# Reading side-chain swaps in an antibody against an XRE-family regulator

The target was a Paenibacillus transcriptional regulator with an XRE-family helix-turn-helix domain.

Target sequence: MNATPAYLKNTLRSLRVRLGLSQKDAAKMLGISDATLRIWEEDSTKISQKKVWEIERIYYTKQDFIFFGPESAFSEILQRQAVLDKN

Starting antibody Fv, numbered sequentially along each chain: VH: EVQLVQSGAEVKKPGESLKISCKGSGYTFTNSYIGWVRQMPGKGLEWMGVINPGNSDTRYSPSFQGQVTISADKSISTAYLQWSSLKASDTAMYYCARSKMYGPGIYPPFEYDVWGKGTTVTVSS VL: QSVLTQPPSASGTPGQRVTISCSGSSSNIGGTLVYWYQQLPGTAPKLFIYRNFFRPSGVPDRFSGSKSGTSASLAISGLRSEDEADYYCAAEEYSSETLVFGTGTKVTVL

Predicted starting complex, target first:
Amino acid sequence: MNATPAYLKNTLRSLRVRLGLSQKDAAKMLGISDATLRIWEEDSTKISQKKVWEIERIYYTKQDFIFFGPESAFSEILQRQAVLDKN
Amino acid sequence: EVQLVQSGAEVKKPGESLKISCKGSGYTFTNSYIGWVRQMPGKGLEWMGVINPGNSDTRYSPSFQGQVTISADKSISTAYLQWSSLKASDTAMYYCARSKMYGPGIYPPFEYDVWGKGTTVTVSS
Amino acid sequence: QSVLTQPPSASGTPGQRVTISCSGSSSNIGGTLVYWYQQLPGTAPKLFIYRNFFRPSGVPDRFSGSKSGTSASLAISGLRSEDEADYYCAAEEYSSETLVFGTGTKVTVL
Repeated sequence: MNATPAYLKNTLRSLRVRLGLSQKDAAKMLGISDATLRIWEEDSTKISQKKVWEIERIYYTKQDFIFFGPESAFSEILQRQAVLDKN
Repeated sequence: EVQLVQSGAEVKKPGESLKISCKGSGYTFTNSYIGWVRQMPGKGLEWMGVINPGNSDTRYSPSFQGQVTISADKSISTAYLQWSSLKASDTAMYYCARSKMYGPGIYPPFEYDVWGKGTTVTVSS
Repeated sequence: QSVLTQPPSASGTPGQRVTISCSGSSSNIGGTLVYWYQQLPGTAPKLFIYRNFFRPSGVPDRFSGSKSGTSASLAISGLRSEDEADYYCAAEEYSSETLVFGTGTKVTVL
């Protein structure tokens, strides 16, 4: 009920891009491999809570504003909510 | 374009109060943090604190907690730095600087990409 | 009290590479992002490096930042006379969510 609306959330990929970071640089900042970050950006469902807290610090974003799940699922959610913006 | 315009130089005596200002223009004022930085004559930069003008959330350096007040009036896009009783050791240059927000929930508070020109404060008898 | 320690000065001749160290701790440099500011005499500071190693538009690519463990470094390759300035590192103090500047380094071009 009080969940952050999807249009206010970012995926890990969108956060990185909005902050001007390459995957390589972001992975370096997070202390993980490029391959791990690529996997997380396709589907962020299984990221540990410890790493979520590190993501909050490095990406300057509270987890309530981060979408965790498959990237394609978020795109579908946004398409449905785009109608609300136009109304 | 994006600017921070600071109030003019001040010459004061110890014990007097003072409030200096920093007015933002060319951007949405509540979409950025405003930080304050002191530089005493011939010395380095000292971070004093930061305010989110949108909700008035304020953080101070431990060295300045209780020594100054940082505030903002978002209706006129202005942040303030204020002393209730000036000391000679408050003689310095005071800068304001902004750190922009990158979108909902993305708030880097310490990435100061725009600076005011500074306000010189001189406190002497 | 947390302090980011920099050498007070560094110098080089035109064309040389100059590096400036910035020593901190796990509660600041080791756990957060590092920034570098240039201050020309009589002017406000200007952001030269953000988030450890990025340059804002307009900052020459001969300036580079790096970070390892609890230390950070600013390198100036191809030193020029206009690089003569004071340089400050900065990092967040994570536990208090505050910022700390380094002690500053005056770069002189010989």

All structures and effects described here were predicted by a model, and none was confirmed by experiment.

## 1. Light Arg51→Phe

Light Arg51→Phe, in CDR-L2, gave a predicted loss. The arginine had only grazed target Leu19, and the model could not place the variant reliably. A rigid, uncharged ring may have suited this spot less well than a flexible, positive chain. The starting design remained the parent sequence.

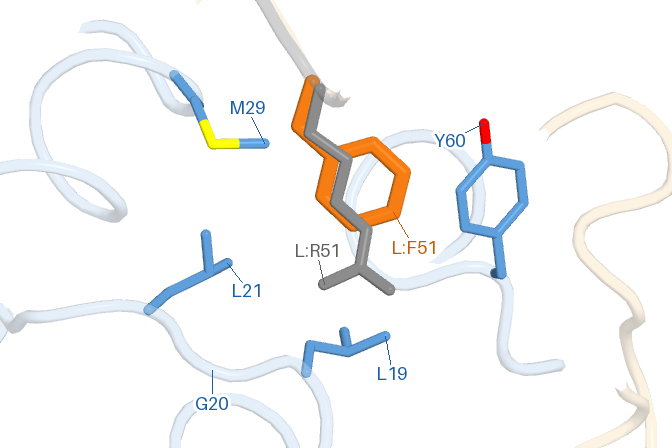
Light Arg51→Phe overlaid on the parent's pose near target Leu19, Met29 and Tyr60, with the old side chain gray, the new one orange and target residues blue. Each close-up shows one of several predicted models, with close polar atoms joined by dashes; the text counts only contacts that most of the models share.

## 2. Light Phe53→Asn

With light Phe53→Asn, the antibody was less likely to bind, by the model. This CDR-L2 ring had rested against target Asp25, Lys28 and Met29. The variant's position was uncertain, but a small amide probably could not cover the methionine and the lysine's hydrocarbon stem as the ring had.

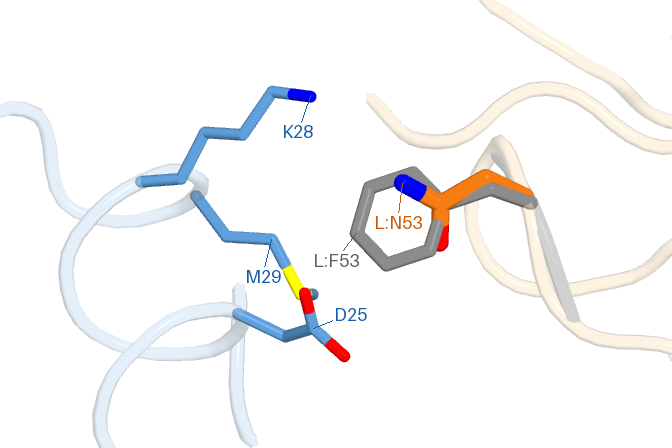
Light Phe53→Asn overlaid on the parent's pose beside target Asp25, Lys28 and Met29.

## 3. Heavy Tyr102→Glu

A predicted loss followed heavy Tyr102→Glu in CDR-H3. The tyrosine had lain against Leu19, on a target helix. Glutamate offered a charge in place of that aromatic surface, though without a dependable model of the complex the cause stayed open.

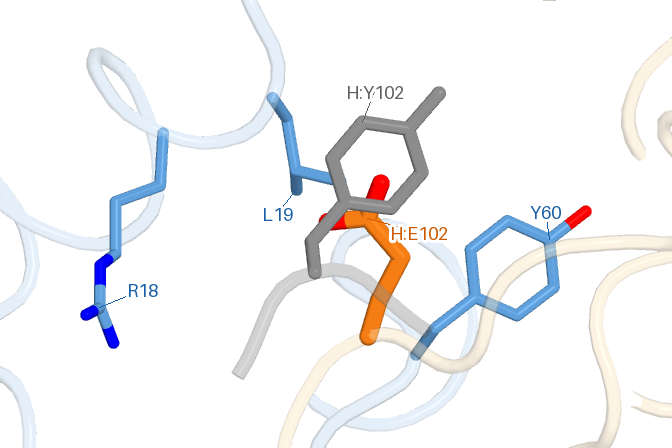
Heavy Tyr102→Glu overlaid on the parent's pose near target Arg18, Leu19 and Tyr60.

## 4. Heavy Tyr102→Lys

Heavy Tyr102→Lys left predicted binding about unchanged, and the parent sequence was retained. Lysine's long stem might have replaced some of the ring's contact with target Leu19, but the geometry was too uncertain to tell. Neither removing the ring nor adding a charge was necessarily costly here.

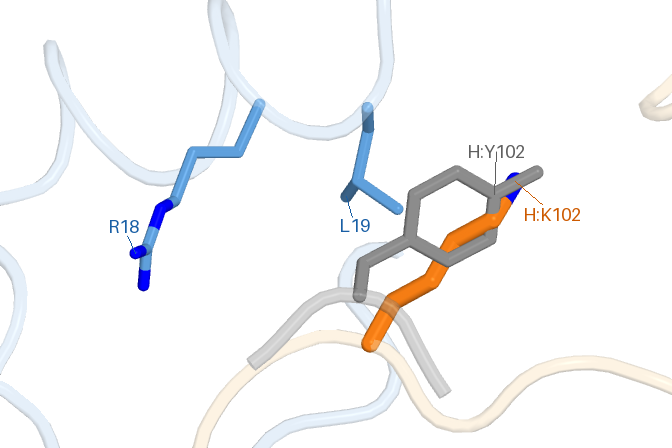
Heavy Tyr102→Lys overlaid on the parent's pose near target Arg18 and Leu19.

## 5. Light Arg51→Lys

For light Arg51→Lys, the model indicated neither gain nor loss. Where arginine had brushed target Leu19, lysine lay against target Met29 and Tyr60 and hydrogen-bonded to the backbone of Ile58. Heavy Ile106 also met target Tyr60. These contacts brought no net benefit, and the swap was not kept. Together with the phenylalanine variant, it suggested a preference for a flexible, positive side chain.

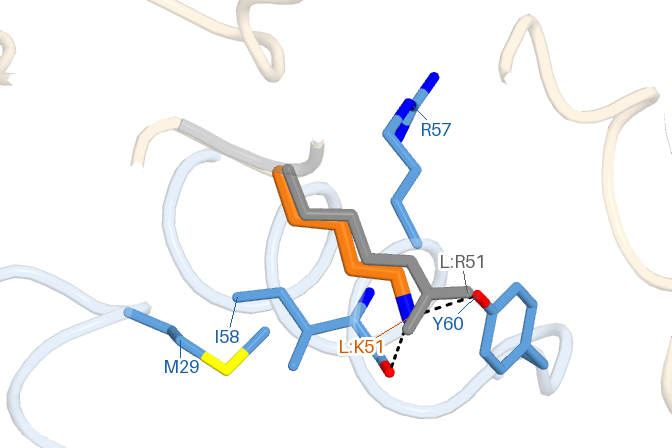
Light Arg51→Lys near target Met29, Ile58 and Tyr60, with the old binder overlaid on the new pose.

## 6. Heavy Tyr107→Thr

Heavy Tyr107→Thr, in CDR-H3, produced a predicted gain. The tyrosine had made only glancing contact with Tyr60, in a target loop. Threonine hydrogen-bonded to that residue's backbone through both its own backbone and its hydroxyl, and heavy Ile106 settled against target Tyr60. The shorter side chain probably let the loops approach closely enough to pair. This variant became the parent sequence.

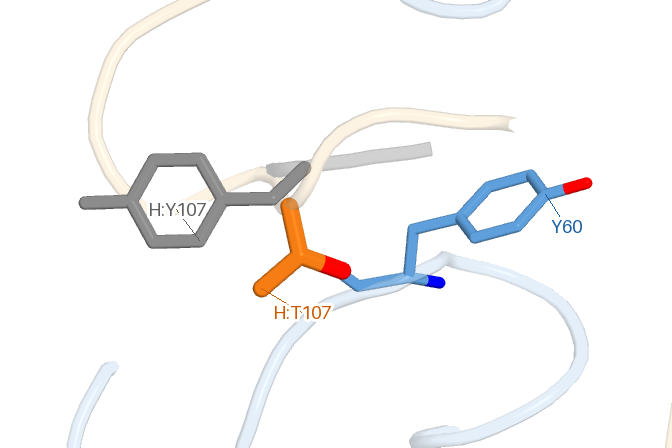
Heavy Tyr107→Thr beside target Tyr60.

## 7. Light Phe53→Asp/Phe54→Asn

The double swap light Phe53→Asp/Phe54→Asn brought a large predicted loss. In the parent sequence, light Phe53 had covered target Lys28 and Met29, and light Phe54 had covered target Leu21, Asp25 and Met29. No trustworthy arrangement emerged for the variant. Small polar groups probably left this partly hydrophobic patch poorly covered, although the cost could not be divided between the swaps.

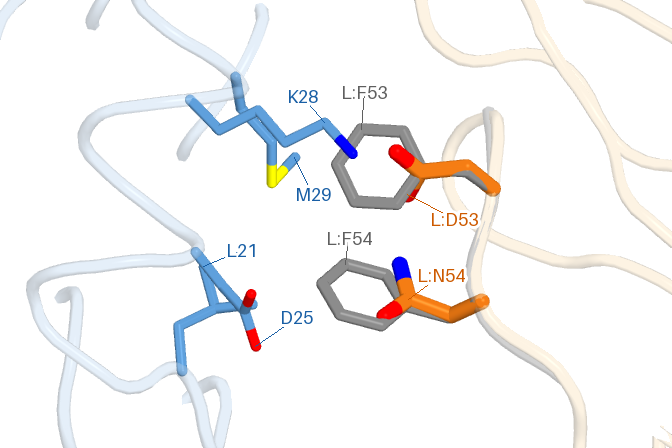
Light Phe53→Asp/Phe54→Asn overlaid on the parent's pose near target Leu21, Asp25, Lys28 and Met29.

## 8. Heavy Tyr102→Phe

Heavy Tyr102→Phe made the antibody less likely to bind, by the model. Without its hydroxyl, the ring contacted target Tyr60 instead of Leu19. That shift may have mattered, but the earlier tolerance of lysine argued against a strict need for the hydroxyl.

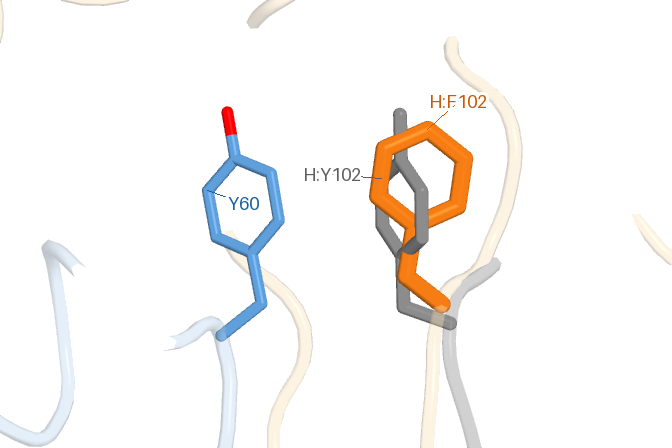
Heavy Tyr102→Phe beside target Tyr60, with the old binder overlaid on the new pose.

## 9. Heavy Glu111→Tyr

Heavy Glu111→Tyr, in CDR-H3, resulted in a large predicted loss. The glutamate had scarcely reached target Tyr60, and the variant could not be positioned with confidence. So light a contact did not explain the outcome. The ring may have crowded the interface, or the carboxylate may have helped shape the antibody loop.

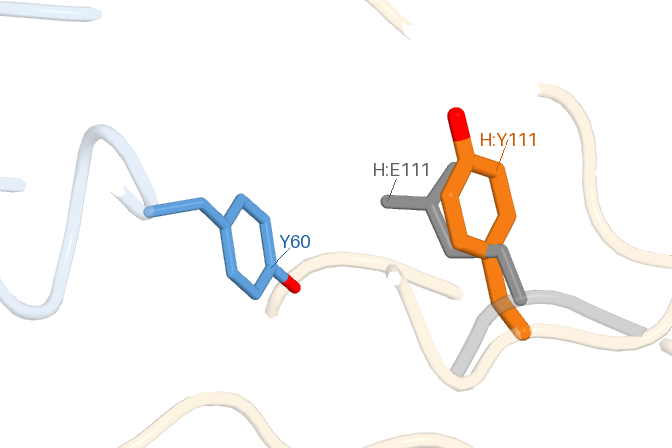
Heavy Glu111→Tyr overlaid on the parent's pose beside target Tyr60.

## 10. Light Leu33→Gly

After light Leu33→Gly in CDR-L1, the antibody was far less likely to bind, by the model. Leucine had nestled against target Met29, Ile58 and Tyr60. The new complex was poorly defined, but glycine, having no side chain, presumably left this hydrophobic cluster unfilled and may also have loosened the loop.

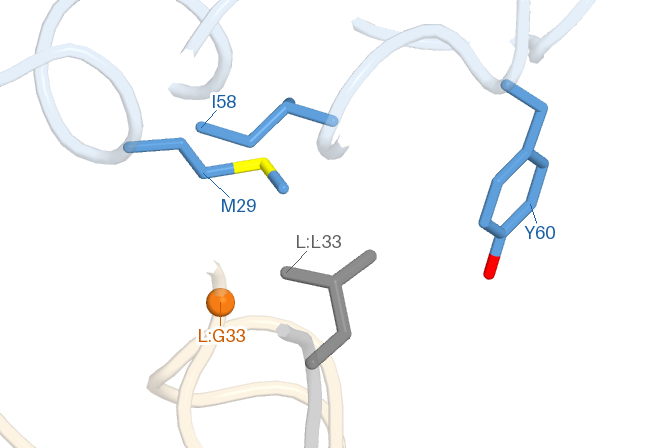
Light Leu33→Gly near target Met29, Ile58 and Tyr60.

## 11. Heavy Pro109→Asp

The model predicted a large loss for heavy Pro109→Asp in CDR-H3. Proline had sat against target Tyr60, whereas the variant's placement was doubtful. One possible reason was the negative charge, since a carboxylate is costly to shield from water beside an aromatic ring.

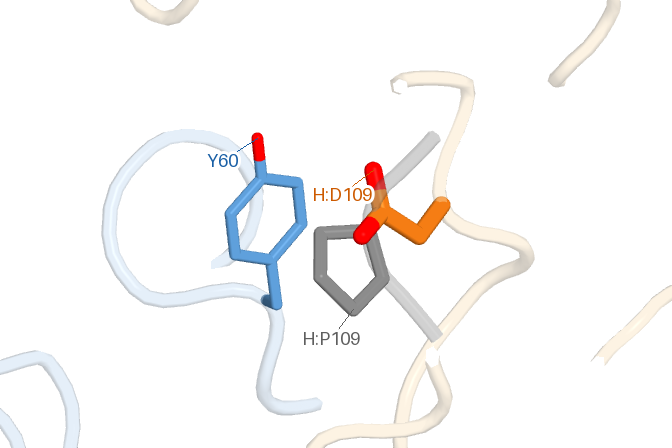
Heavy Pro109→Asp beside target Tyr60.

## 12. Heavy Tyr102→Arg

Heavy Tyr102→Arg registered as a predicted loss. The ring that had met target Leu19 was gone, and no reliable geometry showed what replaced it. Repulsion from target Arg18 was a tempting explanation, but lysine carried the same charge and had been tolerated. The contacts offered no simple rule for this position.

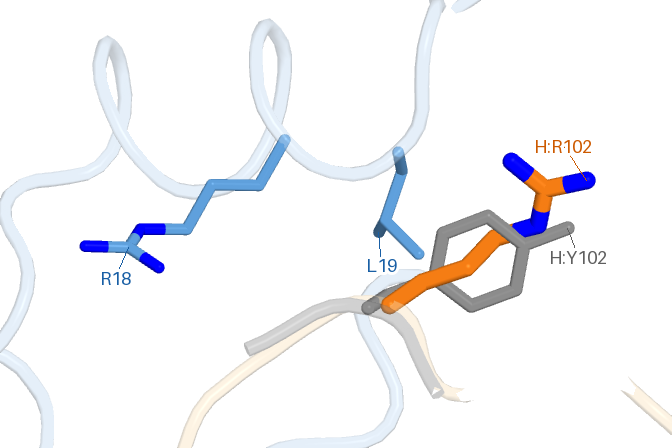
Heavy Tyr102→Arg overlaid on the parent's pose near target Arg18 and Leu19.

## 13. Heavy Ile106→Ala

Heavy Ile106→Ala, in CDR-H3, gave a large predicted gain. Isoleucine had pressed against target Leu15, Arg18 and Tyr60, while alanine only skimmed Arg18, Tyr60 and Thr61. Its neighbours, however, made new contacts: heavy Tyr102 with target Arg18, heavy Thr107 with target Lys62, and heavy Glu111 with target Tyr60.

The branched side chain had probably acted as a spacer, so trimming it let the rest of the loop fit better. A residue can be well packed and still hold a design back. The variant became the parent sequence.

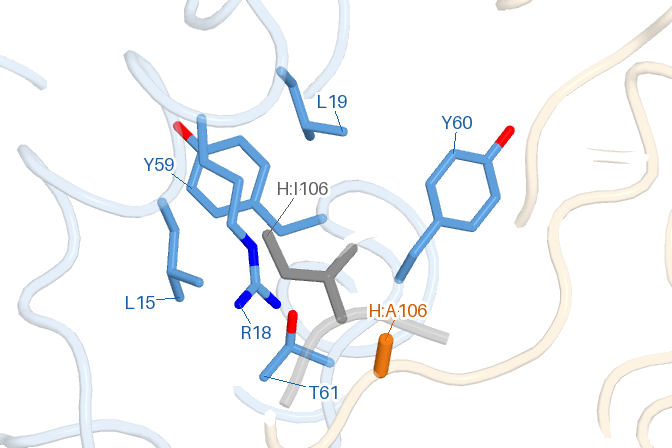
Heavy Ile106→Ala among target Leu15, Arg18, Tyr60 and Thr61.

## 14. Heavy Phe110→Leu/light Tyr94→Pro

Combining heavy Phe110→Leu/light Tyr94→Pro led to a predicted loss. Heavy position 110, in CDR-H3, had no consistent target contact with either side chain. In CDR-L3, light Tyr94 had touched target Trp53 and Arg57, but proline reached only Arg57. Light Glu97 lost its salt bridge to target Arg57, and heavy Tyr102 no longer leaned on target Arg18. A poorer fit around Arg57 was a plausible cause, though an indirect effect of the heavy swap could not be excluded.

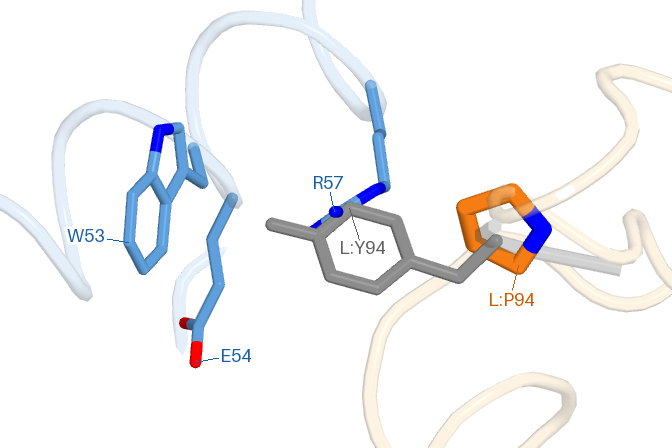
Light Tyr94→Pro near target Trp53, Glu54 and Arg57.

## 15. Light Leu33→Trp

With light Leu33→Trp, the antibody was more likely to bind, by the model. Tryptophan preserved leucine's contacts with target Met29, Ile58 and Tyr60, extended to Leu21, and hydrogen-bonded to the Ile58 backbone. Heavy Pro104 gained contact with target Phe65, and light Arg51 moved from target Met29 to Tyr60. Packing was lost between heavy Glu111 and target Tyr60, and between light Phe53 and target Lys28.

The progression from glycine through leucine to tryptophan suggested a site that rewarded hydrophobic bulk, with the indole NH adding a polar anchor. The swap joined the parent sequence.

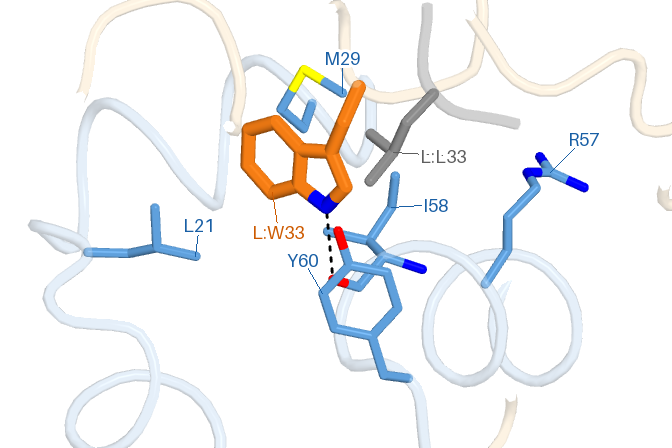
Light Leu33→Trp among target Leu21, Met29, Ile58 and Tyr60.

## 16. Heavy Gly103→Phe

The outcome of heavy Gly103→Phe, in CDR-H3, was a predicted loss. Glycine had just brushed target Arg18. The new ring lay against target Leu15, Arg18 and Leu19, and heavy Thr107 and Glu111 gained packing with target Tyr60. However, heavy Tyr102 lost both its backbone hydrogen bond to target Arg18 and its packing there. The added bulk seemed to have displaced interactions worth more than those it created.

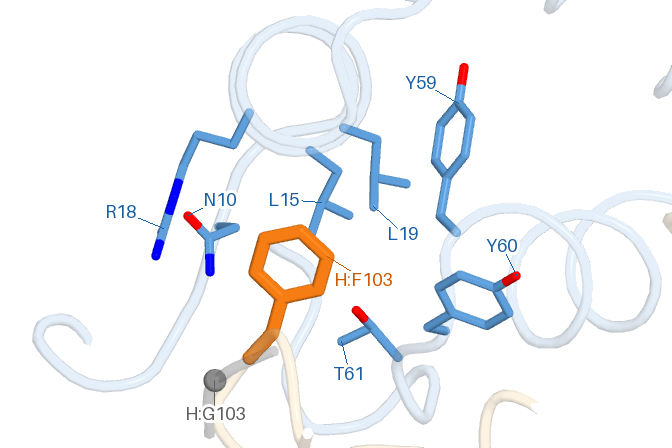
Heavy Gly103→Phe near target Leu15, Arg18 and Leu19.

## 17. Heavy Gly105→Ser

Heavy Gly105→Ser left the antibody much less likely to bind, by the model. This CDR-H3 glycine had shared a backbone hydrogen bond with target Lys62, and the model found no convincing placement for the variant. Even serine may have been too large, or the loop may have needed backbone angles that glycine adopts most easily.

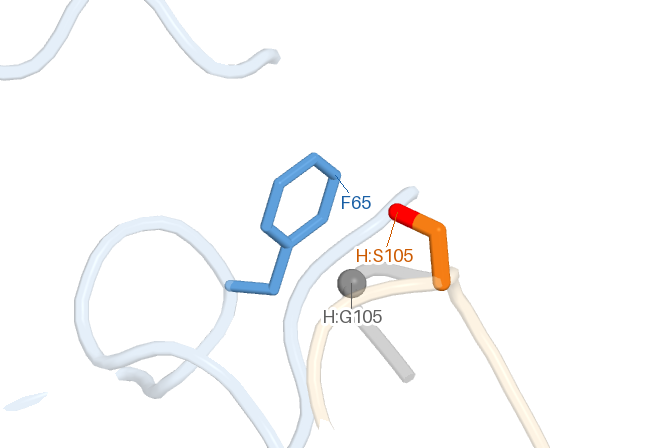
Heavy Gly105→Ser overlaid on the parent's pose near target Phe65.

## 18. Heavy Pro109→Asn/light Tyr35→His

Heavy Pro109→Asn/light Tyr35→His yielded a predicted gain. Asparagine lay against target Tyr60, as proline had. In CDR-L1, light Tyr35 had hydrogen-bonded to that same tyrosine, which histidine only grazed. Heavy Thr107 regained a hydrogen bond to the target Tyr60 backbone and packed against Tyr60 and Thr61, while light Arg51 lost its packing with Tyr60.

The pair may have let CDR-H3 sit more snugly, but neither swap could be credited alone. The contrast with aspartate at heavy 109 was consistent with charge, rather than loss of proline, having been the earlier problem. Both swaps were kept.

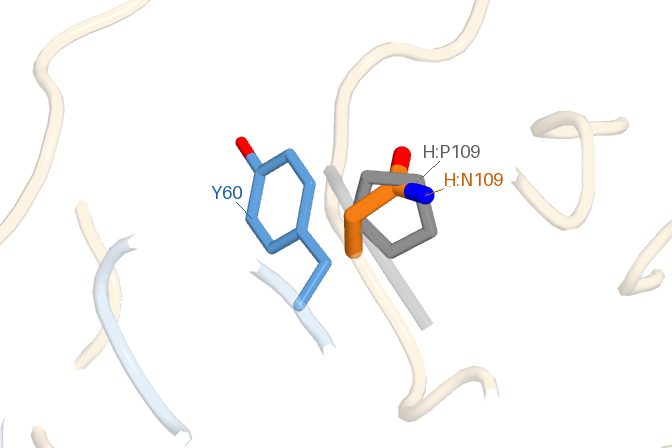
Heavy Pro109→Asn beside target Tyr60.

## The resulting design

The best design carried heavy Ile106→Ala/Tyr107→Thr/Pro109→Asn and light Leu33→Trp/Tyr35→His. It showed a large predicted gain over the start, with a confidently modelled interface.

Final sequence: VH: EVQLVQSGAEVKKPGESLKISCKGSGYTFTNSYIGWVRQMPGKGLEWMGVINPGNSDTRYSPSFQGQVTISADKSISTAYLQWSSLKASDTAMYYCARSKMYGPGATPNFEYDVWGKGTTVTVSS VL: QSVLTQPPSASGTPGQRVTISCSGSSSNIGGTWVHWYQQLPGTAPKLFIYRNFFRPSGVPDRFSGSKSGTSASLAISGLRSEDEADYYCAAEEYSSETLVFGTGTKVTVL

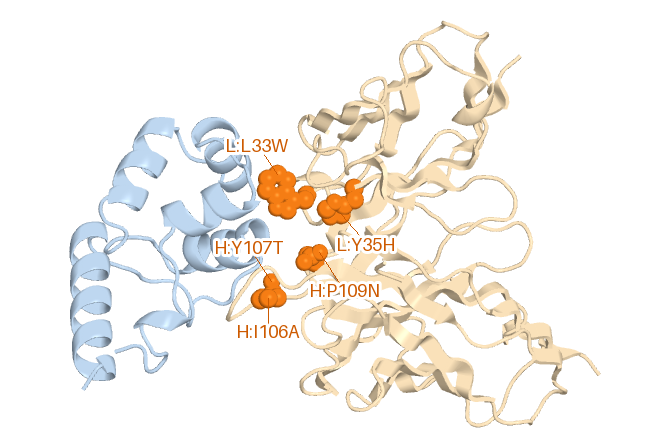
The whole final complex, with the target pale blue, the binder pale orange and side chains that differ from the start shown as orange spheres.

## What the predictions favored

The modelled interface centred on target Tyr60, contacted by heavy Tyr102, Thr107, Asn109 and Glu111 and by light Trp33. Along this target loop, the predictions favored a compact CDR-H3 able to pair with the backbone: glycine at heavy 105, alanine at 106 and a small hydroxyl-bearing side chain at 107. Glycine at heavy 103 left Tyr102 free to engage target Arg18 and Leu19, while heavy Pro104 covered target Leu8 and Phe65. Nothing tried at heavy 102 surpassed tyrosine, although lysine roughly matched it.

On the light chain, the predictions favored aromatic bulk. Trp33 filled the cluster of target Leu21, Met29, Ile58 and Tyr60, with Phe53 against target Asp25 and Phe54 against target Leu21. Light 51 suited arginine or lysine. Light Gly31, Thr32 and Tyr94 met target Arg57, and histidine at light 35 was supported only alongside heavy Asn109.

The swaps to avoid, by the model, were those that enlarged heavy Gly103 or Gly105, put aspartate at heavy 109 or tyrosine at heavy 111, stripped the side chain from light 33, or traded the CDR-L2 rings for small polar groups.